Shaping a minibinder against a FAS1-like dehydratase domain

A glutamate projects from a loop at the rim of the binding site, placing a negative charge beside a patch of valine, proline and leucine. It belongs to the target, a FAS1-like dehydratase domain-containing protein from Actinomycetes. All structures and binding outcomes described here are computational estimates, and none has been measured.

The target sequence is: MSIVDDEVLAMVGVKGSLRVAPLPLDASTLRRFVHGVMEGNPVHWDEASAQASRYGQVVAPPLWPSHAFVRPSGAHADPLEQLNVDADWDGAAGELFGQLPPVPISLGRLLNGGTSAEFYQLPTIGDVISAQSEYVEIVEREGRTGPMVIVRVLTVYKNQHDHLLSHVTNSLIYR

The starting binder, of 81 residues, is: HYYPEPVSVSIDVKKDKIYQGIMEKVREFKEQSGGAFRSLSSQGIRRFFANLLKDRPELTEEQRELYINDAHLDTYFILKN

The predicted pose of the binder on its target:
Amino acid sequence: MSIVDDEVLAMVGVKGSLRVAPLPLDASTLRRFVHGVMEGNPVHWDEASAQASRYGQVVAPPLWPSHAFVRPSGAHADPLEQLNVDADWDGAAGELFGQLPPVPISLGRLLNGGTSAEFYQLPTIGDVISAQSEYVEIVEREGRTGPMVIVRVLTVYKNQHDHLLSHVTNSLIYR
Amino acid sequence: HYYPEPVSVSIDVKKDKIYQGIMEKVREFKEQSGGAFRSLSSQGIRRFFANLLKDRPELTEEQRELYINDAHLDTYFILKN
């Protein structure tokens, strides 16, 4: 019973790099995202509807900040494409969470355990999104097929004015 | 453009029945189409999930987006395994 040892526990509190989106949110990017998630609320694209709403302006949907860091169109390779070759590839955490170093867990299979999010305000046109991720919890559990480790990663999303937009906690399961 | 109270949503992929239903449809699609799902762009995959959720008016925008995002991520894990 030592998968979560002192070395693993020392990773709690470790942060990835601060990521800053390369471009402010613009209307074209927003429209593409809204179309892709089939959001039907016209406050996300129609200025008259947005002006009449409690927002008073066009706003992005709640999870836009998590998509502000998708690799540019025309990039040579999608960083997550390594999961197409090796589903247990442990570099995914670094690519998803701004260079978080891997947790030294001796279980090789990585699974998605779920997500929670808290939303404080919606992004607007012109916002430059920043994100920083942190390991916030690492716990060992006994699963049906043996031990497993749950690693929780918190990502905090802000705009260029340091306004908190949302924070998202991902649970990763090693088994 | 702020929330008067923070809005919290969560998905536990092992317990959430809506999420489990989404992923059952993904597995069915994988079986029927061979590898075609893997050739979709990131936008195409998100739109597939959004379309699965379009008939659930009880979901808030926050919930719908979280489901789409988590199912997209989990697609790489399930389609590999």
């Amino acid at each position: 019973m030592s998968i979560v040892d002192d070395e693993v526990l020392a990773m709690v509190g470790v942060k990835g790099s601060l990521r800053v989106a390369p471009l402010p949110l613009d209307a074209s990017t927003l429209r593409r995202f809204v179309h892709g998630v089939m959001e039907g609320n016209p406050v996300h694209w129609d200025e008259a509807s947005a002006q009449a709403s409690r927002y008073g302006q066009v706003v992005a949907p709640p999870l836009w900040p998590s998509h502000a860091f998708v690799r540019p169109s025309g990039a040579h390779a999608d960083p997550l494409e390594q999961l197409n070759v090796d589903a247990d590839w442990d570099g995914a955490a670094g690519e998803l969470f701004g260079q978080l170093p891997p947790v030294p867990i001796s279980l090789g299979r990585l699974l998605n355990g779920g997500t929670s999010a808290e939303f404080y305000q919606l992004p607007t046109i012109g916002d430059v999104i920043s994100a920083q991720s942190e390991y916030v919890e690492i716990v060992e559990r006994e699963g049906r097929t043996g031990p497993m480790v749950i690693v929780r990663v918190l990502t905090v999303y802000k705009n260029q004015h340091d306004h908190l937009l949302s924070h998202v906690t991902n649970s990763l399961i090693y088994r | 453009h702020y929330y008067p109270e923070p809005v919290s949503v969560s998905i536990d992929v092992k317990k959430d029945k809506i999420y489990q239903g989404i992923m059952e449809k993904v597995r069915e699609f994988k079986e029927q189409s061979g590898g075609a799902f893997r050739s979709l762009s990131s936008q195409g995959i998100r739109r597939f999930f959004a379309n699965l959720l379009k008939d659930r008016p009880e979901l808030t925008e926050e919930q719908r987006e979280l489901y789409i995002n988590d199912a997209h991520l989990d697609t790489y894990f399930i389609l590999k395994n």

That glutamate is the target's E39, and the patch comprises V37, P61, P62 and L63. The binder's strand pairs with the target strand running from T115 to F119, and its N-terminal loop continues along target Y120 to L122. Its second helix lies against target R32 to M38, while its third stretches from E39 to N112 and L83. Each mutant is compared with the running best, initially the starting design. Edited positions always belong to the binder.

The mutant S10Q with N81Q leaves predicted binding about the same. Glutamine rests on target S116 as serine does, and the terminal residue only grazes the target in either form.

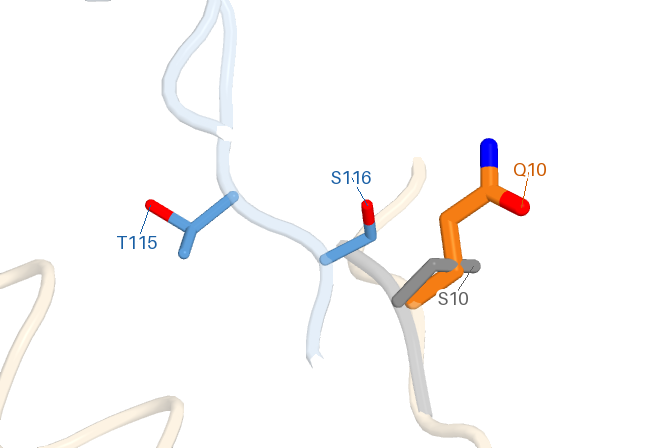
S10Q is shown beside target T115 and S116, with the old side chain gray, the new one orange and target residues blue. The close-ups each come from a single predicted structure, whose polar contacts are dashed; the description keeps to bonds found in a majority of the models.

V9A with K54R is predicted to diminish binding. Position 9 keeps its backbone hydrogen bond to target A117, and the new arginine in the second helix merely brushes target M38. The contacts do not explain the loss, although alanine generally supports a strand less well than valine.

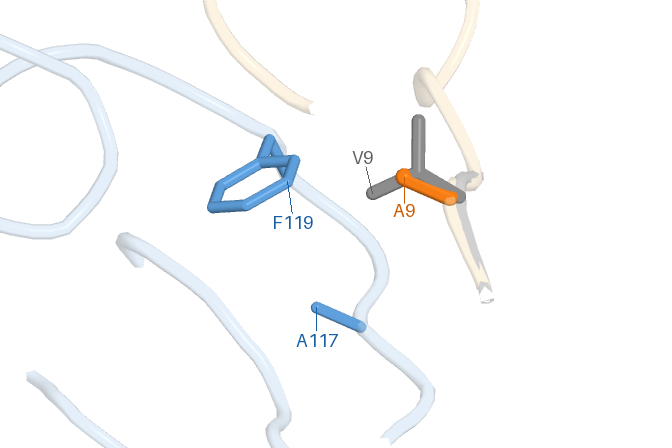
V9A is shown with target A117 and F119.

For S42V with F77E, expected affinity holds steady. Valine gains packing against target E81 from the second helix. In the third, glutamate retains the ring's contact with target L111 but not with N112, so a gain and a loss may cancel.

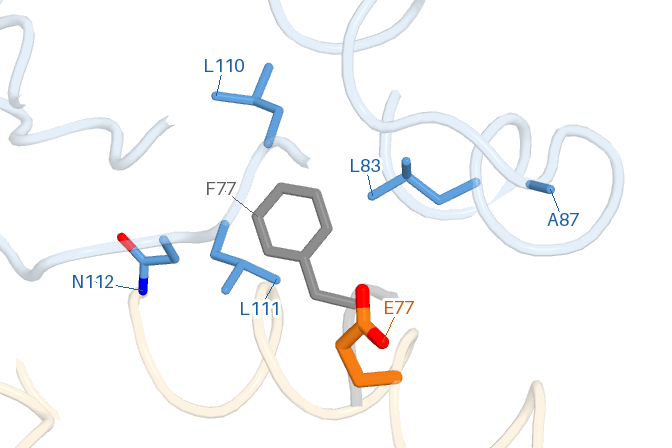
F77E is shown with target L83, A87 and L110 to N112.

S10Y with R47Q is level with the running best by the score. Tyrosine also lies on target S116. Glutamine gives up arginine's hydrogen bond to the backbone of target H35 and its packing on M38, keeping only the backbone bond to G36.

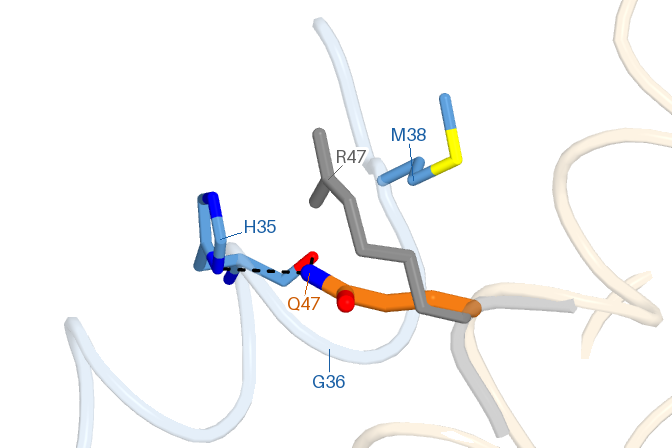
R47Q is shown with target H35, G36 and M38.

The modelled interface is likewise little changed by R47L with L73A. Leucine replaces the hydrogen bonds at position 47 with packing on target G36 and M38, suggesting that those bonds are dispensable. In the third helix, alanine scarcely reaches target N112, against which L73 packs.

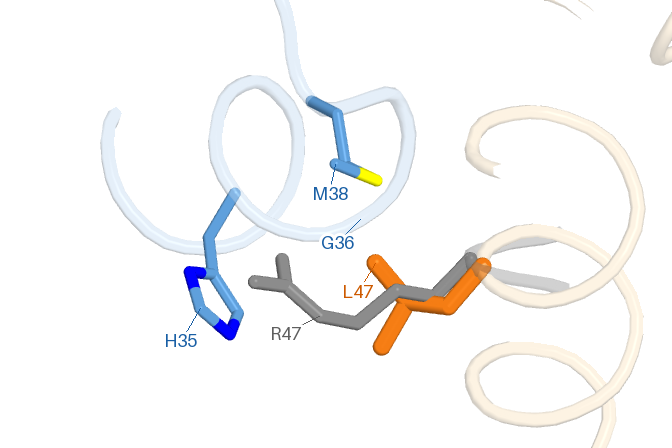
R47L is shown with target H35, G36 and M38.

S10A with E61D is expected to reduce affinity. Alanine still meets target S116. Aspartate, in the third helix, trades a hydrogen bond to target H44 for one to N41, and remains near the like charge of E39. Hydrogen bonds from binder Y2, S8 and R47 also disappear. A shorter acid may sit less comfortably here, but neither edit is tested alone.

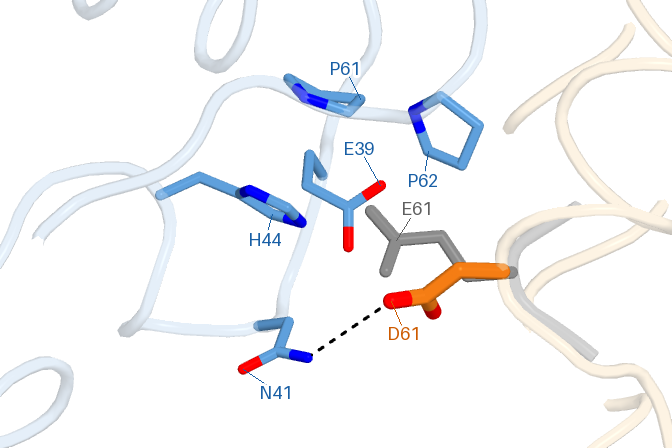
E61D is shown with target E39, N41, H44, P61 and P62.

Y2Q with I68V makes no appreciable difference to predicted binding. Glutamine preserves packing on target Q121 while losing a backbone hydrogen bond to target R54, and valine forfeits only a faint contact with target V37.

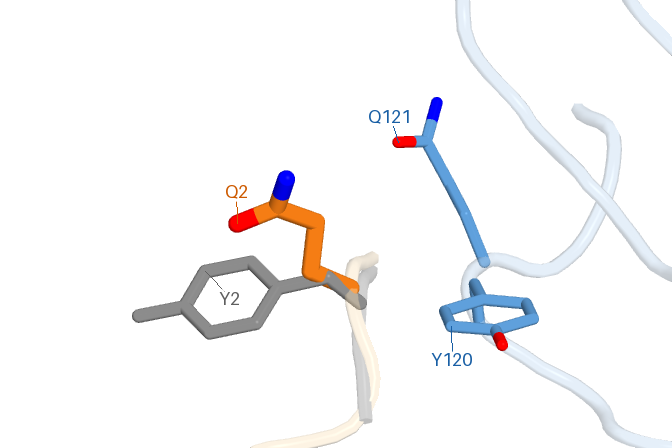
Y2Q is shown with target Y120 and Q121.

K14F with E65L is predicted to boost binding, and both edits enter the running best. In the loop after the strand, phenylalanine packs on target I173, where lysine has no stable partner. In the third helix, E65 hydrogen-bonds to the backbone of target L63 but lies near E39, whereas leucine settles against V37, P61 and P62. Relief of charge repulsion and added nonpolar contact plausibly both help, though their shares are unknown.

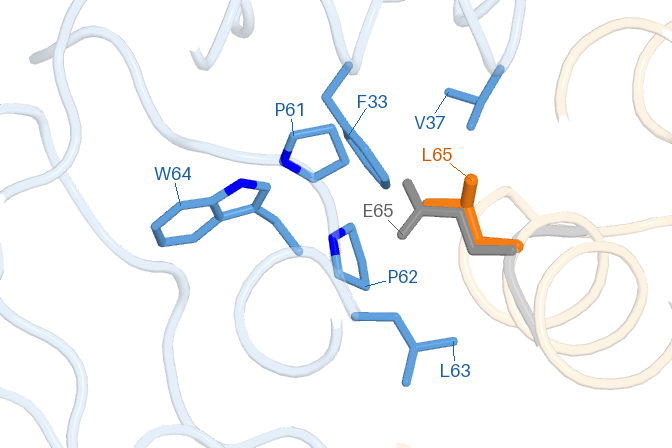
E65L is shown with target F33, V37 and P61 to W64.

With V7P and N69E, the modelled interface deteriorates. Proline retains a backbone hydrogen bond to target F119 and adds packing there, while glutamate turns a glancing contact with target H67 into a hydrogen bond. Elsewhere, binder L65 loses target P61 and binder D74 loses its bond to N112. Proline may strain the strand, or the new charge may be poorly accommodated.

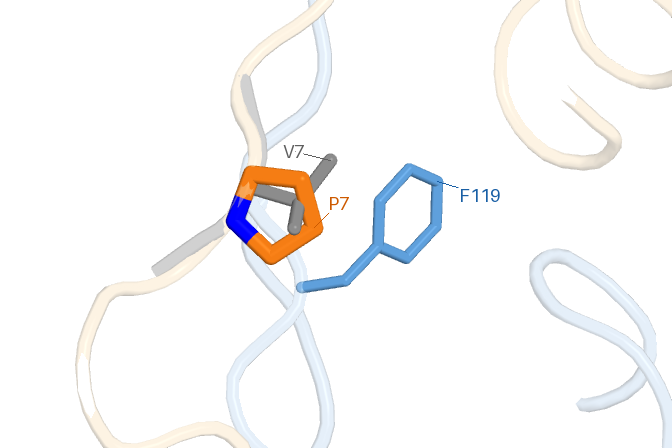
V7P is shown with target F119.

N69Y with F77R leaves expected affinity essentially unchanged. Tyrosine spreads across target L63, S66, H67, V70 and T115 and hydrogen-bonds to N170. Arginine forms a salt bridge with target D88 but surrenders the ring's packing on L83, L110 and N112, which may offset the new contacts.

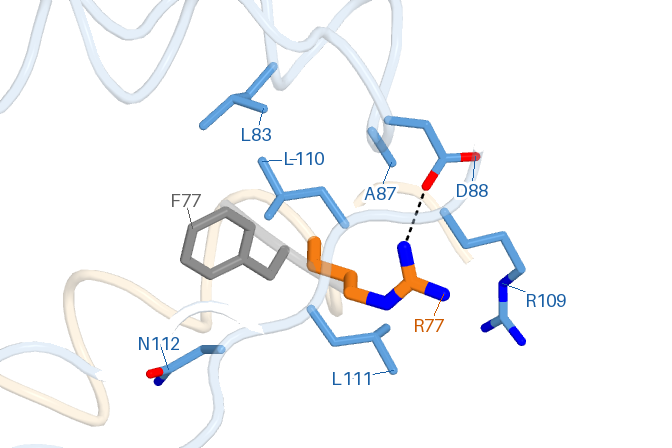
F77R is shown with target L83, A87, D88 and R109 to N112.

L73V with Y76N is predicted to diminish binding sharply, and the complex cannot be modelled with confidence. In the running best, L73 packs on target L96 and N112, while Y76 lies against target L80 and hydrogen-bonds to D78. A small polar asparagine may suit L80 poorly, and branched valine may unsettle the helix, but both explanations are tentative.

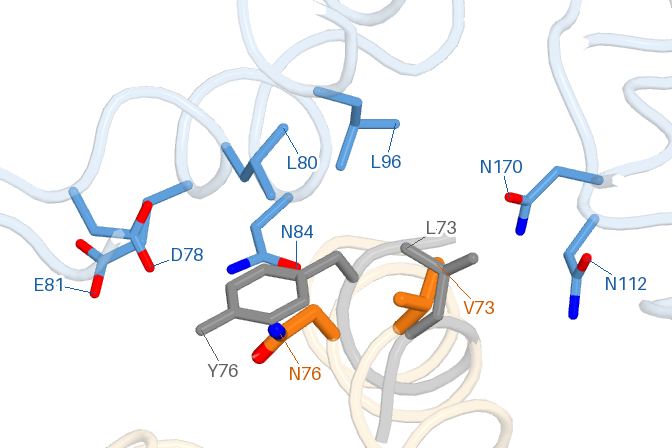
Y76N and L73V are laid onto the earlier design's pose, with target D78, L80, L96 and N112 among the residues drawn.

Y3F with E62D is inferior by the score. Phenylalanine keeps tyrosine's contacts with target F119 to L122, and aspartate still meets target P62 and F119. The direct contacts thus offer no explanation, although binder E61 and L65 both lose their packing on P62.

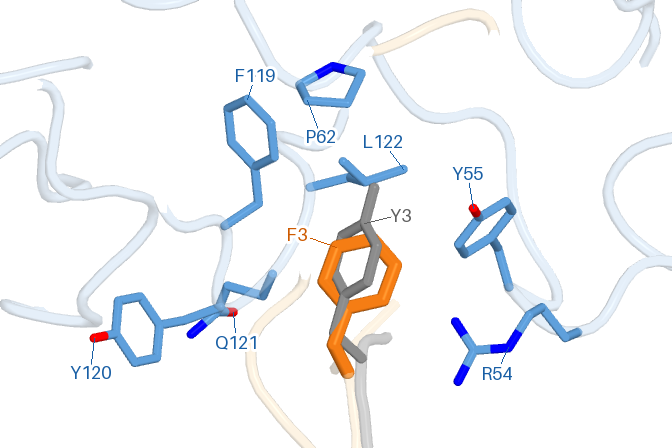
Y3F is shown with target R54, Y55, P62 and F119 to L122.

D70T with Y76I is expected to enhance affinity, and both third-helix edits are carried forward. Like aspartate, threonine hydrogen-bonds to target T115, but it also packs there and bonds to N112 through its backbone. Isoleucine drops tyrosine's bond to target D78 and stays against L80. A neutral group may be cheaper to bury beside the strand, and an aliphatic one may suit L80, although the two effects are not separated.

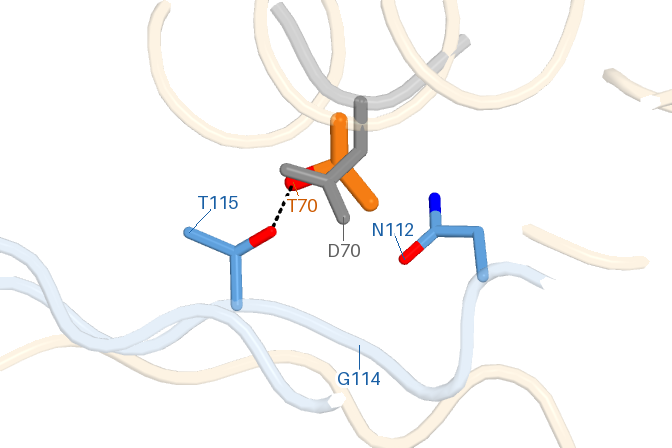
D70T is shown with target N112, G114 and T115.

Predicted binding stays much the same with I11V and R47H. Valine preserves the strand's backbone bond to target T115. Histidine keeps the packing on target M38 and hydrogen-bonds to the backbone of G36 in place of H35.

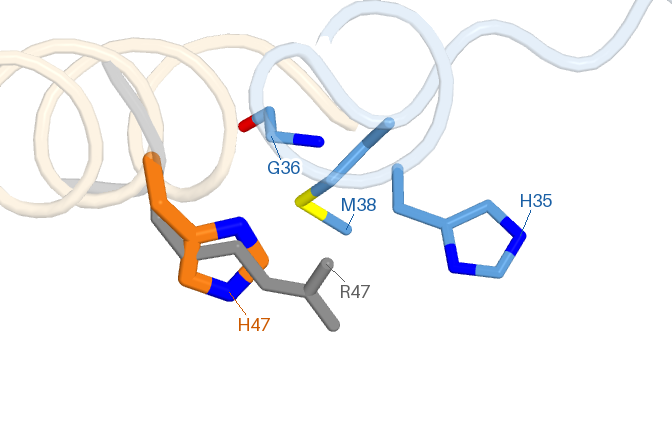
R47H is shown with target H35, G36 and M38.

I11V with N69Y is neither superior nor inferior by the score. The strand pairing persists, and tyrosine exchanges asparagine's hydrogen bond to target S66 for packing on S66, H67, V70 and T115. Again, a larger footprint at position 69 brings no evident advantage.

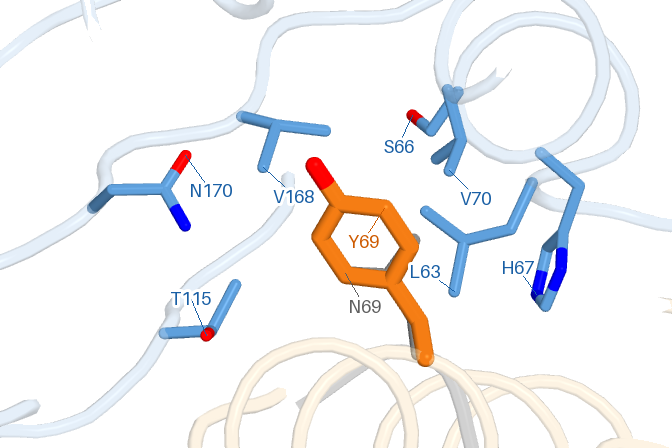
N69Y is shown with target L63, S66, H67, V70, T115, V168 and N170.

V13S with R47H has little effect on the modelled interface. Just beyond the strand, serine replaces valine's packing with a hydrogen bond to the backbone of target N112, while the backbone pairing with G113 survives. Histidine again engages target G36 and M38.

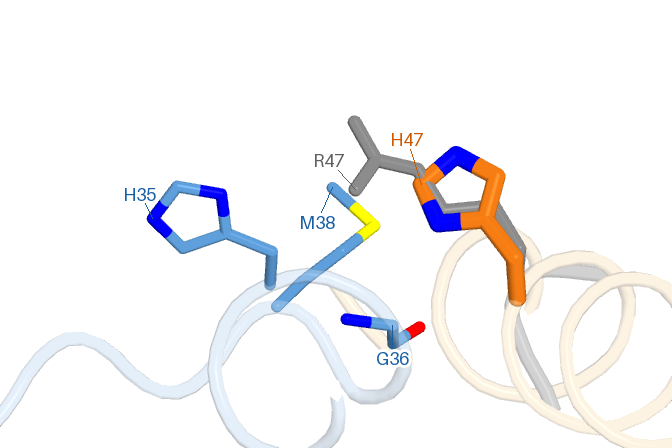
R47H is shown with target H35, G36 and M38.

Under I11V with E61T, expected affinity barely moves. Valine maintains the bond to target T115. Threonine removes the like charge near target E39 but also loses the hydrogen bond to H44, retaining only packing on P62, so benefit and cost may balance.

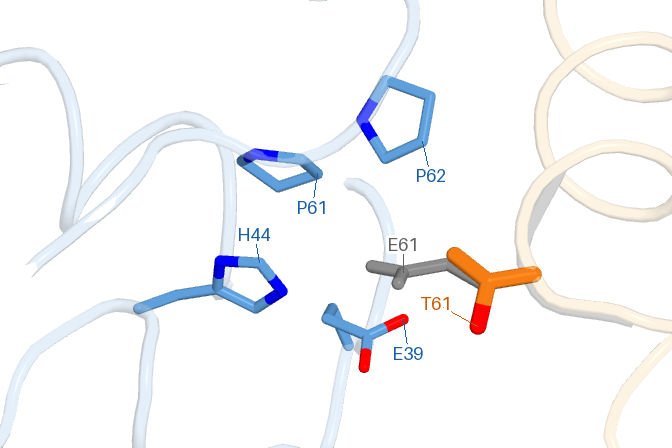
E61T is shown with target E39, H44, P61 and P62.

I11V with V13S also matches the running best in predicted binding. Both residues keep their backbone pairing, and serine adds hydrogen bonds to the backbone of target N112 and G114. The main chain appears to matter more here than the side chains.

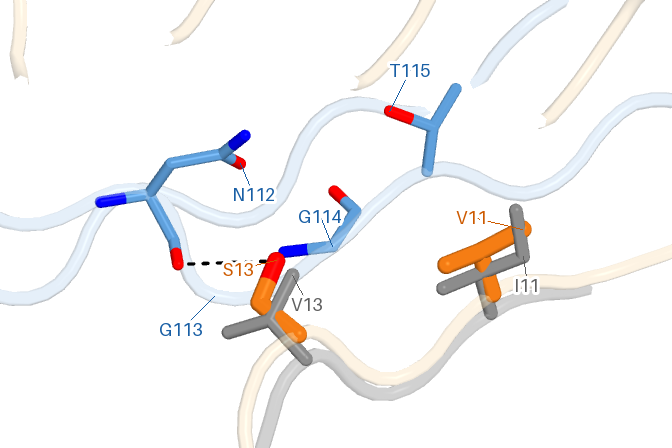
V13S and I11V are shown with target N112 to T115.

The best design overall carries K14F, E65L, D70T and Y76I. It is far superior to the starting design by the score, and its interface is predicted with confidence.

Its sequence is: HYYPEPVSVSIDVFKDKIYQGIMEKVREFKEQSGGAFRSLSSQGIRRFFANLLKDRPELTEEQRLLYINTAHLDTIFILKN

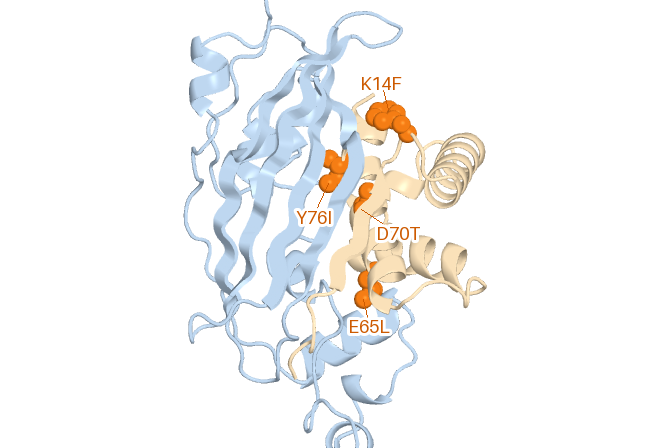
The whole final complex is shown with the target pale blue, the binder pale orange and side chains that differ from the start as orange spheres.

The predictions favor a binder that pairs its backbone with the target's exposed strand through positions 3, 7, 9, 11 and 13, and lays a helix across the neighbouring nonpolar surface. They favor leucine at 65 against target V37, P61 and P62, and phenylalanine at 14 against I173. They also favor a small neutral hydrogen-bonding residue at 70 beside T115, and an aliphatic residue at 76 against L80. In the best design, binder R64 meets target E39 with a salt bridge, and F77 covers target L110 to N112. Positions 10 and 47 tolerate varied side chains, and extra bulk at 69 earns no clear predicted gain.

The predictions argue most strongly against combining valine at 73 with asparagine at 76. They also counsel caution over alanine at 9, proline at 7, phenylalanine at 3, glutamate at 65 or 69, and aspartate at 61 or 62. Because every edit arrives with a partner, these preferences describe combinations more securely than single residues.